# Nanobody mutations against an Acaryochloris conserved domain protein

The target is a conserved domain protein from Acaryochloris.

Target sequence: MDMKQLRERLNKRPEEIAVELNVALSTVRNWESGRHEPRLPISEIPQFLKTYQCSLDDAIAAAAASHKKFHGKKQS

Starting nanobody, numbered sequentially along the chain: QVQLQESGGGLVQAGGSLRLSCAASRSIDSLIAMNWYRQPPGMQRELVATISSDGSTLYADSVKGRFTISRDRARNTVYLQMNSLKPEDTGVYYCNAKERGDDDDGYDDYWGQGTQVTVSS

In silico complex, binder last:
């Protein structure tokens, strides 16, 4: 499951994620495109997992999946 | 519109198994995701499992290793295999489908009427 799927399965908009995590909307969009991976202080990880309703392992896998898709497109 | 009908609930002893089914009234191929939720007695509805359009799955921590979501695209049906059932798993289980709406901001939610699962000790 990638970063976009993590959000969409919850029927949450990108703007809602941005507000809940106190990040720019462009940050959420860059996570979902795979251009950037999430980079968070340890103290913010619990809220990240609560917002996406997932485990840390699920978040790691989703970030990796989105990142791989972005770099896969560039290599072709 | 998508109509969803759950079945397979019932009374089972702790440690037992049940398989829930959710039949959709049309093709599930275009849906963003199908979910199972549950509502324990006197509690809020909670997300249990997701299957996305590409077949990837995700589970709530409380059910990981015990529950499995799957689908049969030919029958437009999603399943929840529930093993090692506990009294805490008691509740009404709802099927949910998410479909992208006509605009960027819209998602359509469809809900079944629910099927009761009761796990006795």
């Amino acid at each position: 499951m990638d970063m976009k799927q993590l959000r969409e399965r919850l029927n949450k908009r990108p703007e809602e994620i941005a507000v809940e995590l106190n990040v720019a909307l462009s940050t959420v969009r860059n996570w979902e495109s795979g251009r950037h991976e999430p980079r968070l202080p340890i103290s913010e990880i619990p809220q990240f997992l609560k917002t996406y309703q997932c485990s840390l392992d699920d978040a790691i896998a989703a970030a990796a999946a989105s990142h791989k898709k972005f770099h896969g497109k560039k290599q072709s | 519109q998508v109509q969803l009908q759950e079945s397979g609930g019932g009374l089972v002893q702790a440690g037992g198994s049940l398989r829930l089914s959710c039949a959709a009234s049309r093709s599930i191929d275009s849906l963003i995701a199908m979910n199972w939720y549950r509502q324990p007695p006197g509690m809020q509805r909670e997300l249990v499992a997701t299957i996305s359009s590409d077949g990837s799955t995700l589970y709530a921590d409380s059910v990981k290793g015990r529950f499995t979501i799957s689908r049969d695209r030919a029958r437009n049906t999603v399943y929840l295999q529930m093993n090692s059932l506990k009294p805490e798993d008691t509740g009404v289980y709802y099927c949910n489908a998410k479909e992208r709406g006509d605009d960027d901001d819209g998602y359509d939610d469809y809900w079944g009427q629910g099927t009761q699962v009761t796990v006795s000790s």

All structures and binding effects here are computed estimates that only experiments could confirm.

## Aspartate at 35, alanine at 50

In the binder, aspartate in place of Asn35 and alanine in place of Thr50 are together predicted to be very harmful. Asn35 hydrogen-bonds to the backbone of target Arg9, while Thr50 rests against target Met1 and Arg9. The mutant cannot be placed reliably. Aspartate lacks the amide's hydrogen-bond donor and alanine offers less surface, so either could be responsible. The starting design remains the incumbent.

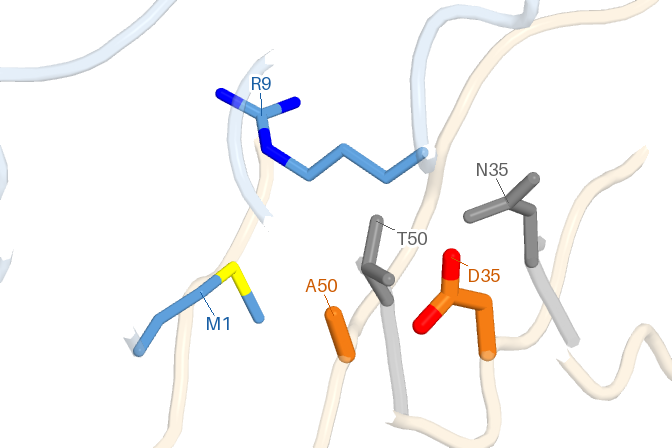
Aspartate and alanine in place of Asn35 and Thr50, with old side chains gray, new ones orange, and target Met1 and Arg9 blue. In every panel, a dashed line is a polar contact in that particular model; a bond that most other predictions lack is treated as absent in the text.

## Threonine at 107

Threonine in place of Tyr107, in the binder's CDR3 loop, is predicted to be helpful. Tyrosine hydrogen-bonds to target Glu8 and lies against Glu8 and Asn11. Threonine still touches Glu8 but bonds to Asn11 instead. Binder Asp104 also gains a salt bridge to target Lys4, and binder Asp105 a backbone hydrogen bond to target Arg7, suggesting that the smaller residue lets the loop settle closer. This mutant becomes the incumbent.

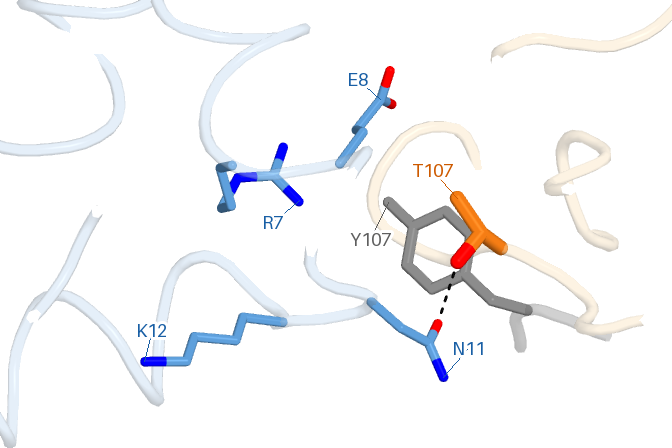
Threonine in place of Tyr107, with target Arg7, Glu8, Asn11 and Lys12.

## Tryptophan at 33, serine at 109

Pairing tryptophan in place of Ala33 with serine in place of Asp109 is predicted to be helpful. In CDR1, alanine has no stable contact, whereas tryptophan covers target Glu8, Arg9 and Asn11 and hydrogen-bonds to the Glu8 backbone. Serine only grazes target Asn11, giving up aspartate's hydrogen bond, and binder Ile32 leaves target Glu8. The broad ring may outweigh these losses, though neither mutation is isolated here. Both are carried forward.

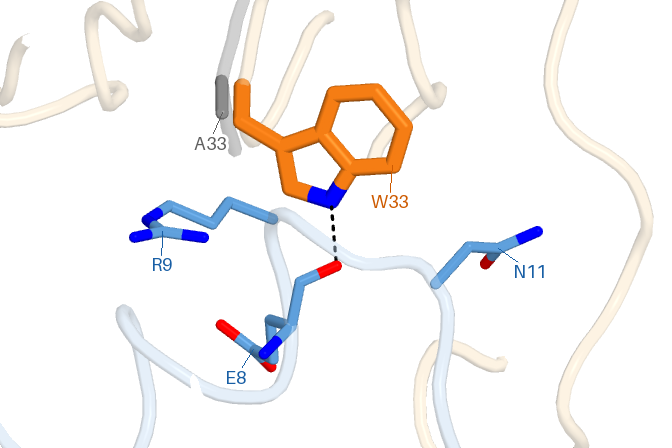
Tryptophan in place of Ala33, with target Glu8, Arg9 and Asn11.

## Glutamate at 103, phenylalanine at 106, isoleucine at 107

Glutamate in place of Asp103, phenylalanine in place of Gly106 and isoleucine in place of Thr107 make a mutant predicted to be severely harmful. In the incumbent, Asp103 sits near the like-charged target Glu8, Gly106 brushes target Arg13, and the Thr107 backbone bonds to target Asn11. No dependable complex emerges. Added bulk or the loss of glycine's flexibility may distort CDR3.

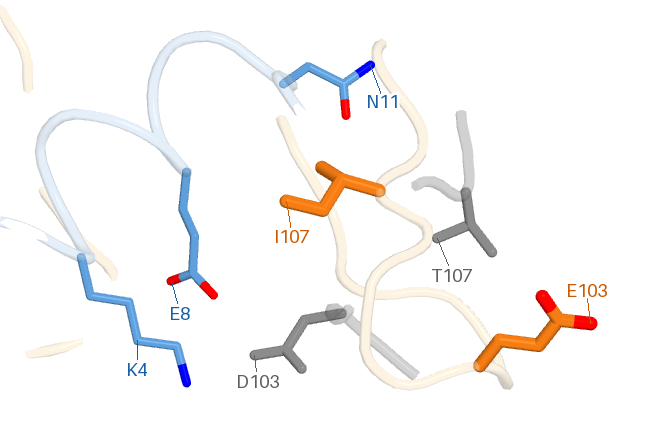
Glutamate and isoleucine in place of Asp103 and Thr107, with target Lys4, Glu8 and Asn11.

## Alanine at 33, tyrosine at 108

A harmful effect is predicted for alanine in place of Trp33 with tyrosine in place of Asp108. Tryptophan's packing and hydrogen bond disappear, as does aspartate's faint contact with target Asn11, and neither new residue engages steadily. Binder Ile32 and Arg100 return to target Glu8, apparently without making up the loss.

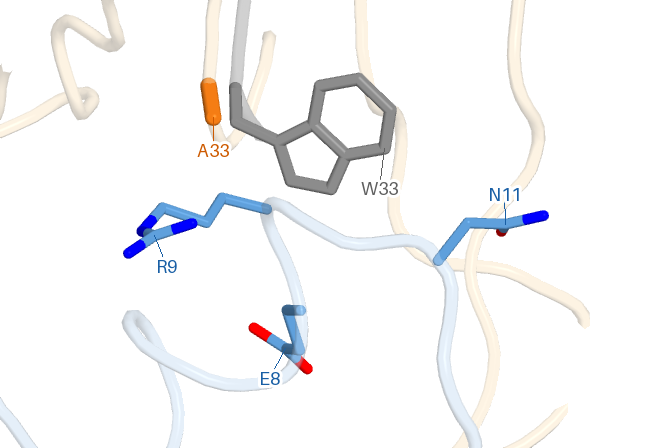
Alanine in place of Trp33, with target Glu8, Arg9 and Asn11.

## Leucine at 52

Leucine in place of Ser52, in CDR2, is predicted to be very harmful. Serine just reaches target Met1 and Gln5, and with leucine the binding arrangement becomes uncertain. A lightly contacting residue can still matter, perhaps because its small size leaves room for its neighbours.

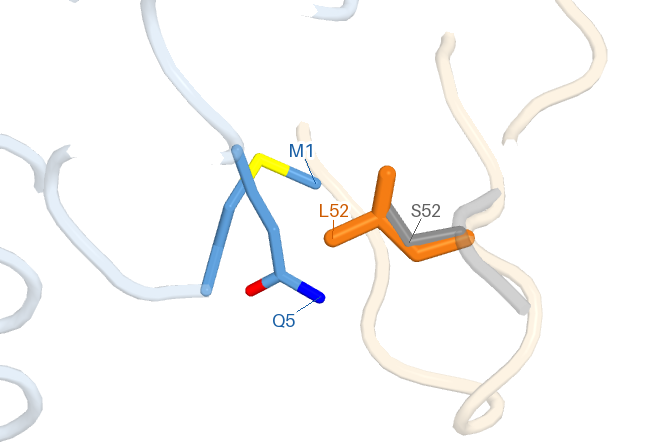
Leucine in place of Ser52, laid onto the incumbent's pose beside target Met1 and Gln5.

## Isoleucine at 98

With isoleucine in place of Lys98, in CDR3, the predicted effect is strongly harmful. Lysine's hydrogen bond to target Asn11 gives way to simple packing. Binder Trp33 also shifts toward target Met1 and Gln5, losing its hold on Asn11 and the Glu8 backbone, and binder Thr50 leaves Met1. In this background, the cost may lie in that rearrangement as much as in the missing bond.

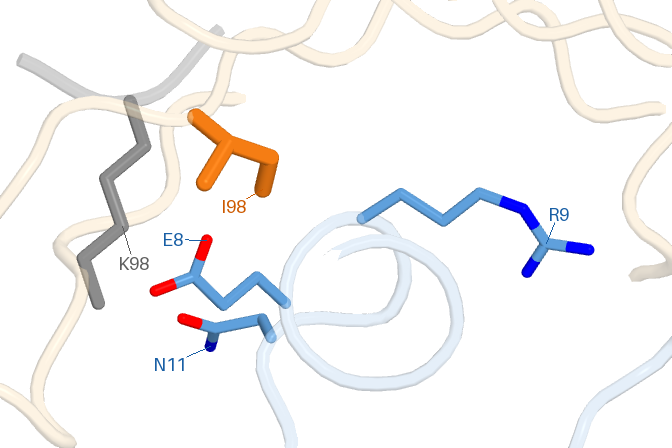
Isoleucine in place of Lys98, with target Glu8, Arg9 and Asn11.

## Tyrosine at 108

Alone, tyrosine in place of Asp108 is predicted to be highly harmful. Aspartate only skims target Asn11, yet the mutant has no trustworthy placement. The contacts do not explain so large an effect.

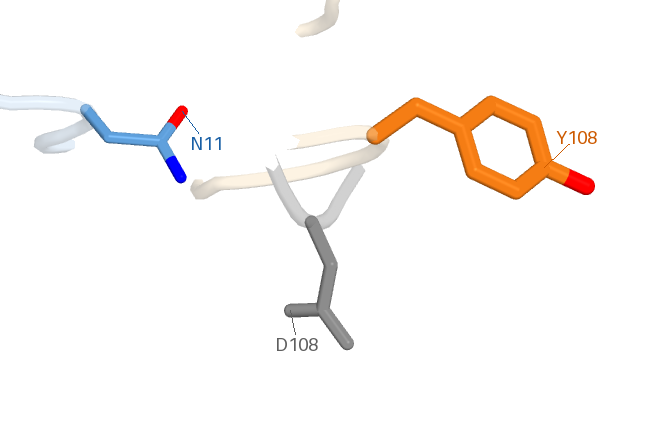
Tyrosine in place of Asp108, laid onto the incumbent's pose beside target Asn11.

## Alanine at 33, leucine at 52, isoleucine at 98

Combining alanine in place of Trp33, leucine in place of Ser52 and isoleucine in place of Lys98 is predicted to be harmful. The binder adopts a different pose, trading the hydrogen bonds of Trp33 and Lys98 for Ile98 packing against target Val19 and Asn22. Ala33 brushes target Val19, and Leu52 lightly meets target Arg13, Glu15 and Val19. This surface seems a poorer substitute for the original site.

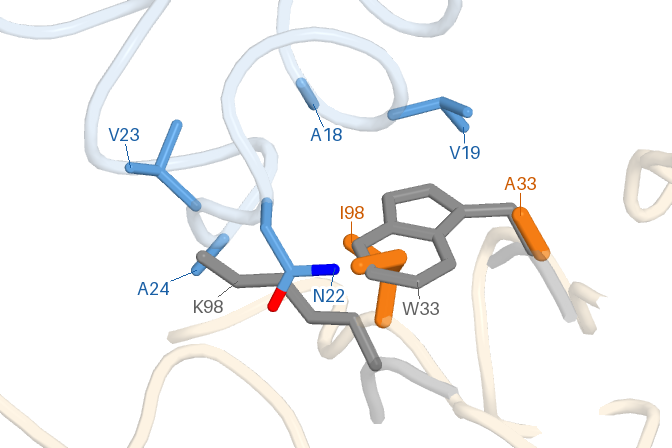
Alanine and isoleucine in place of Trp33 and Lys98, with the old binder laid onto the new pose near target Val19 and Asn22.

## Arginine at 98

Arginine in place of Lys98 is predicted to be very harmful. The charge is preserved, but no reliable pose remains to show whether the bond to target Asn11 survives. Charge alone is evidently insufficient, and the broader guanidinium group may fit poorly.

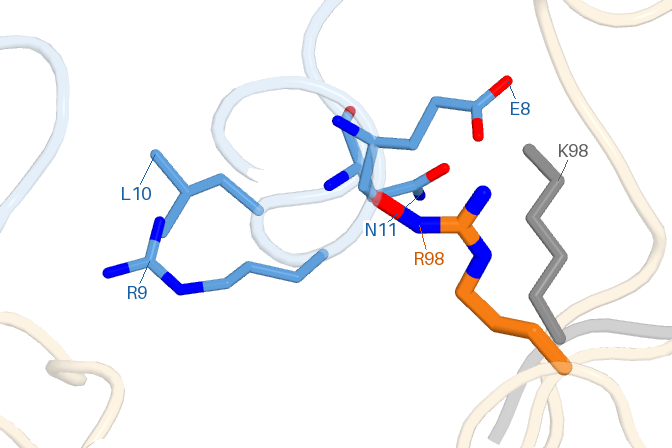
Arginine in place of Lys98, with target Glu8, Arg9, Leu10 and Asn11.

## Leucine at 52, isoleucine at 98

Together, leucine in place of Ser52 and isoleucine in place of Lys98 are predicted to be severely harmful. They enlarge a small residue beside target Met1 and Gln5 and remove a hydrogen-bond donor to target Asn11. The resulting complex is too uncertain to interpret, but each mutation is unfavorable alone and neither rescues the other.

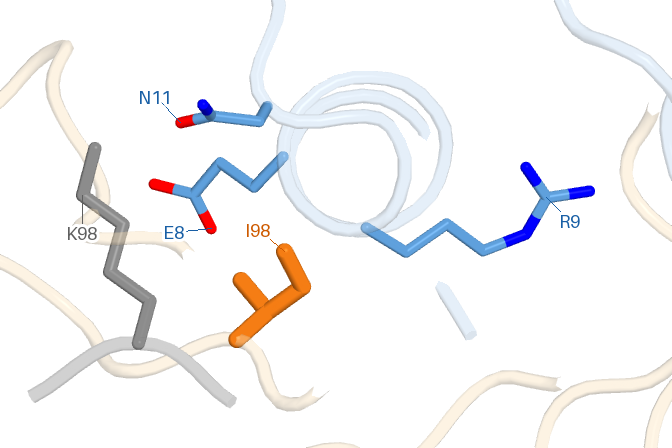
Isoleucine in place of Lys98, with target Glu8, Arg9 and Asn11.

## Isoleucine at 98, lysine at 100

The prediction for isoleucine in place of Lys98 with lysine in place of Arg100 is a harmful one. Ile98 makes only glancing contacts where lysine bonds to target Asn11, and binder Trp33 again loses its bond to the target Glu8 backbone. Unlike the unengaged arginine, Lys100 forms a salt bridge with target Glu8, though near the positive target Lys4. This bridge, and another from binder Asp105 to target Arg7, may explain why the penalty is milder than for Ile98 alone.

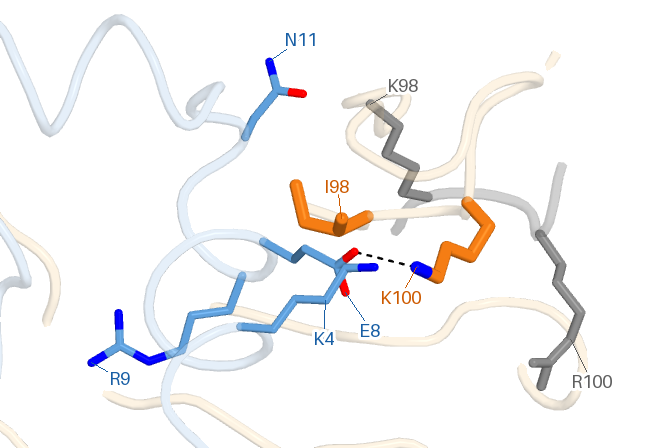
Isoleucine and lysine in place of Lys98 and Arg100, with target Lys4, Glu8, Arg9 and Asn11.

## Leucine at 52, lysine at 100

Leucine in place of Ser52 plus lysine in place of Arg100 is predicted to be strongly harmful. Position 100 has no lasting contact before or after. Leucine presses more fully than serine against target Met1 and Gln5, but binder Thr50 and Ser56 both lose Met1. The larger side chain appears to gain its contacts by displacing its neighbours.

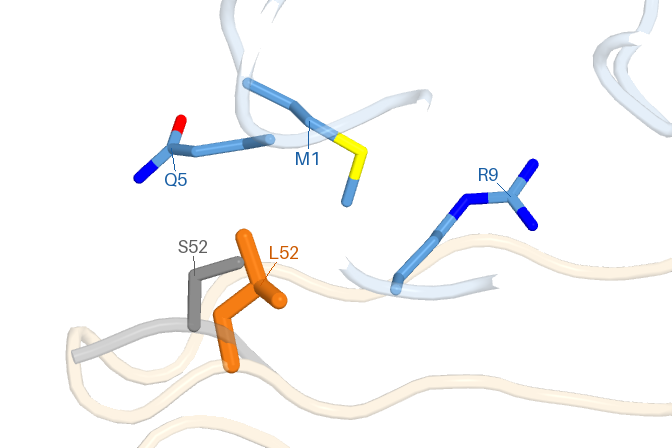
Leucine in place of Ser52, with target Met1, Gln5 and Arg9.

## Lysine at 100

By itself, lysine in place of Arg100 is predicted to be harmless, with no clear benefit. Neither side chain holds the target steadily, and the incumbent keeps arginine. This points to Ile98 and Leu52 as the likely liabilities in the two preceding mutants.

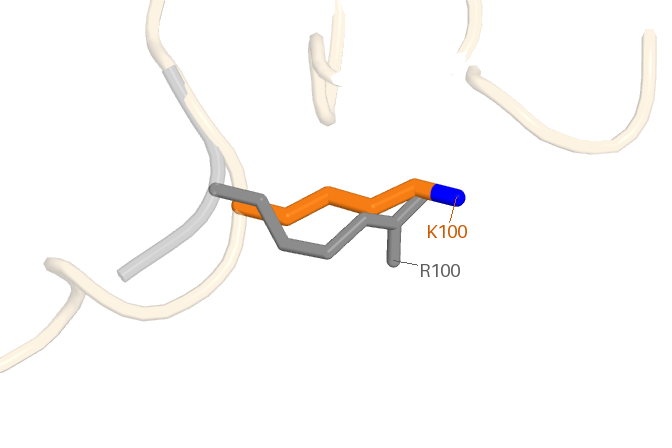
Lysine in place of Arg100, with no target residue near enough to draw.

## Arginine at 52, valine at 57 and 107

A very harmful result is predicted for arginine in place of Ser52 with valine in place of both Thr57 and Thr107. Ser52 and Thr57 lie at the edge of target Met1, while Thr107 bonds through its backbone to target Asn11. The mutant finds no convincing pose. Crowding at 52 would fit the leucine results, although the two lost threonine hydroxyls could also matter.

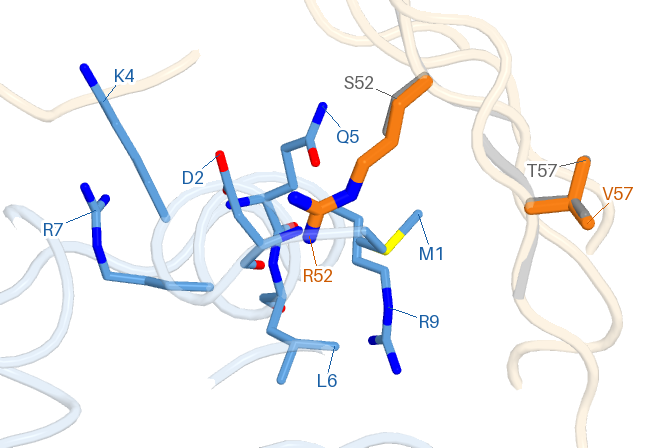
Arginine and valine in place of Ser52 and Thr57, laid onto the incumbent's pose near target Met1, Gln5 and Arg9.

## Arginine at 33 and 103, glutamate at 50

Arginine in place of both Trp33 and Asp103, with glutamate in place of Thr50, is predicted to be highly harmful. Trp33 and Thr50 both lie against target Arg9, and Asp103 is close to target Glu8. The new contacts cannot be assigned with confidence. Arg33 may repel target Arg9 and Glu50 may be too long, outweighing any relief from reversing the charge at 103.

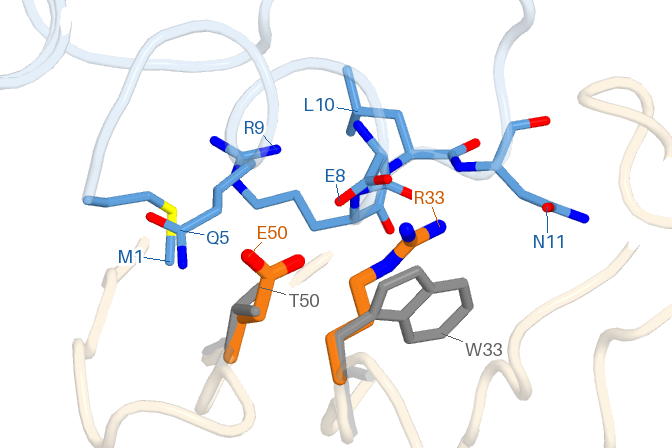
Arginine and glutamate in place of Trp33 and Thr50, laid onto the incumbent's pose near target Met1, Glu8 and Arg9.

## Alanine at 33, isoleucine at 98, tyrosine at 108

Alanine in place of Trp33, isoleucine in place of Lys98 and tyrosine in place of Asp108 are jointly predicted to be helpful. The hydrogen bonds of Trp33 and Lys98 are gone, but Ala33 and Ile98 both settle against target Arg9, which gains a hydrogen bond from binder Thr50. Target Glu8 regains packing from binder Ile32 and a salt bridge with binder Arg100. Tyr108, like aspartate, hardly reaches target Asn11, leaving its role unexplained.

Only Ile98 separates this mutant from the unfavorable Ala33 and Tyr108 pair, so isoleucine helps in this setting despite its cost beside Trp33. Removing the ring plausibly gives it access to target Arg9. All three mutations enter the incumbent.

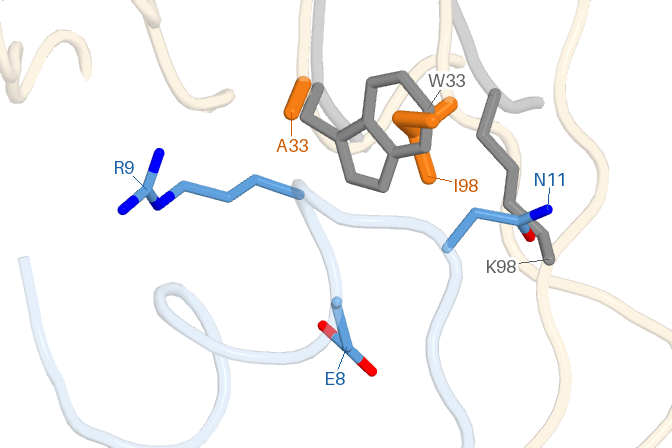
Alanine and isoleucine in place of Trp33 and Lys98, with target Glu8, Arg9 and Asn11.

## Lysine at 98, tyrosine at 107, aspartate at 109

Restoring lysine in place of Ile98, tyrosine in place of Thr107 and aspartate in place of Ser109 is predicted to be very harmful. Lysine spreads from target Arg9 onto Leu10 and Asn11, tyrosine bonds to target Glu8 instead of Asn11, and aspartate loosens serine's contact with Asn11. Binder Thr50 loses its bond to target Arg9, and binder Asp105 its links to target Arg7 and Arg13. These indirect losses probably outweigh the added packing.

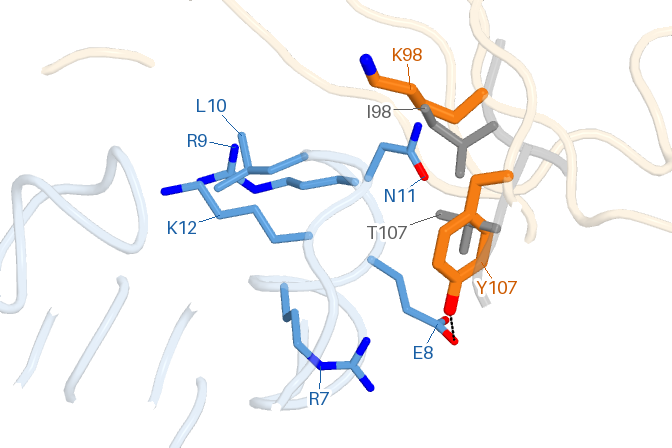
Lysine and tyrosine in place of Ile98 and Thr107, with target Arg7 through Lys12.

## Proline at 56, threonine at 98, tyrosine at 109

For proline in place of Ser56, threonine in place of Ile98 and tyrosine in place of Ser109, the predicted effect is severely harmful. Pro56 retains contact with target Met1 and Thr98 with target Arg9, while Tyr109 adds target Leu10 to Asn11. However, binder Thr50 loses its bond to target Arg9, and framework Lys64 its salt bridge with target Asp58. Those losses may account for the result, but no single mutation can be blamed.

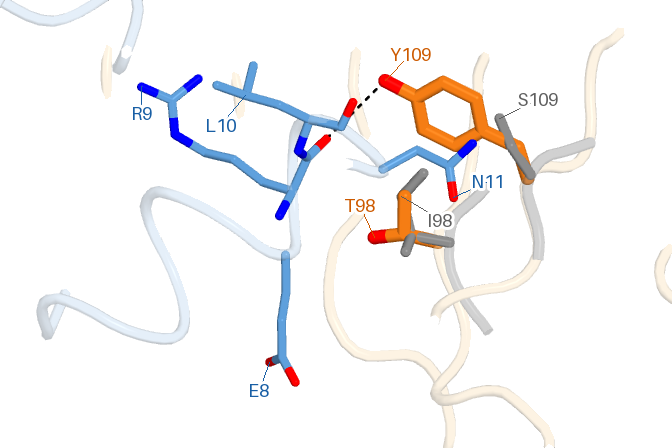
Threonine and tyrosine in place of Ile98 and Ser109, with target Glu8 through Asn11.

## The resulting design

The best design carries isoleucine in place of Lys98, threonine in place of Tyr107, tyrosine in place of Asp108 and serine in place of Asp109, with position 33 back at alanine. It is predicted to be far better than the start, and its interface is modelled with confidence.

Final sequence: QVQLQESGGGLVQAGGSLRLSCAASRSIDSLIAMNWYRQPPGMQRELVATISSDGSTLYADSVKGRFTISRDRARNTVYLQMNSLKPEDTGVYYCNAIERGDDDDGTYSYWGQGTQVTVSS

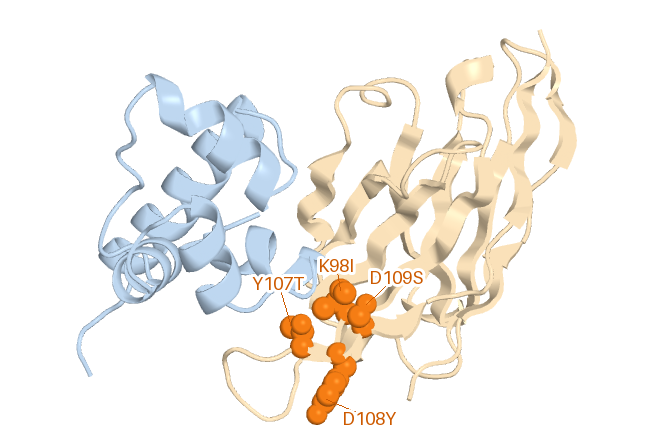
The final complex, with the target pale blue, the binder pale orange and side chains that differ from the start as orange spheres.

## What this target wants from a binder

The predictions favor surrounding target Arg9 with uncharged side chains: small Ala33, hydrophobic Ile98 and Leu58, and hydrogen-bonding Asn35 and Thr50. On the same helix, target Glu8 takes packing from binder Ile32 and a positive charge from binder Arg100. Target Asn11, just beyond the helix, suits the binder's small polar Thr107 and Ser109.

Around this core, the models favor complementary charges, with binder Asp103 and Asp105 facing target Arg13, Asp105 also reaching target Arg29, and binder Lys64 meeting target Asp58. Binder Thr50, Ser56 and Leu58 cover target Met1, and binder Asp54 bonds to target Gln5.

The predictions argue against bulk at binder position 52, against disturbing Asn35 and Thr50 together, and against combining Trp33 with Ile98, Arg98 or Tyr108. Positions 33 and 98 are best chosen as a pair: tryptophan is favored with lysine, while alanine with isoleucine, in the presence of Tyr108, gives the best predicted binding.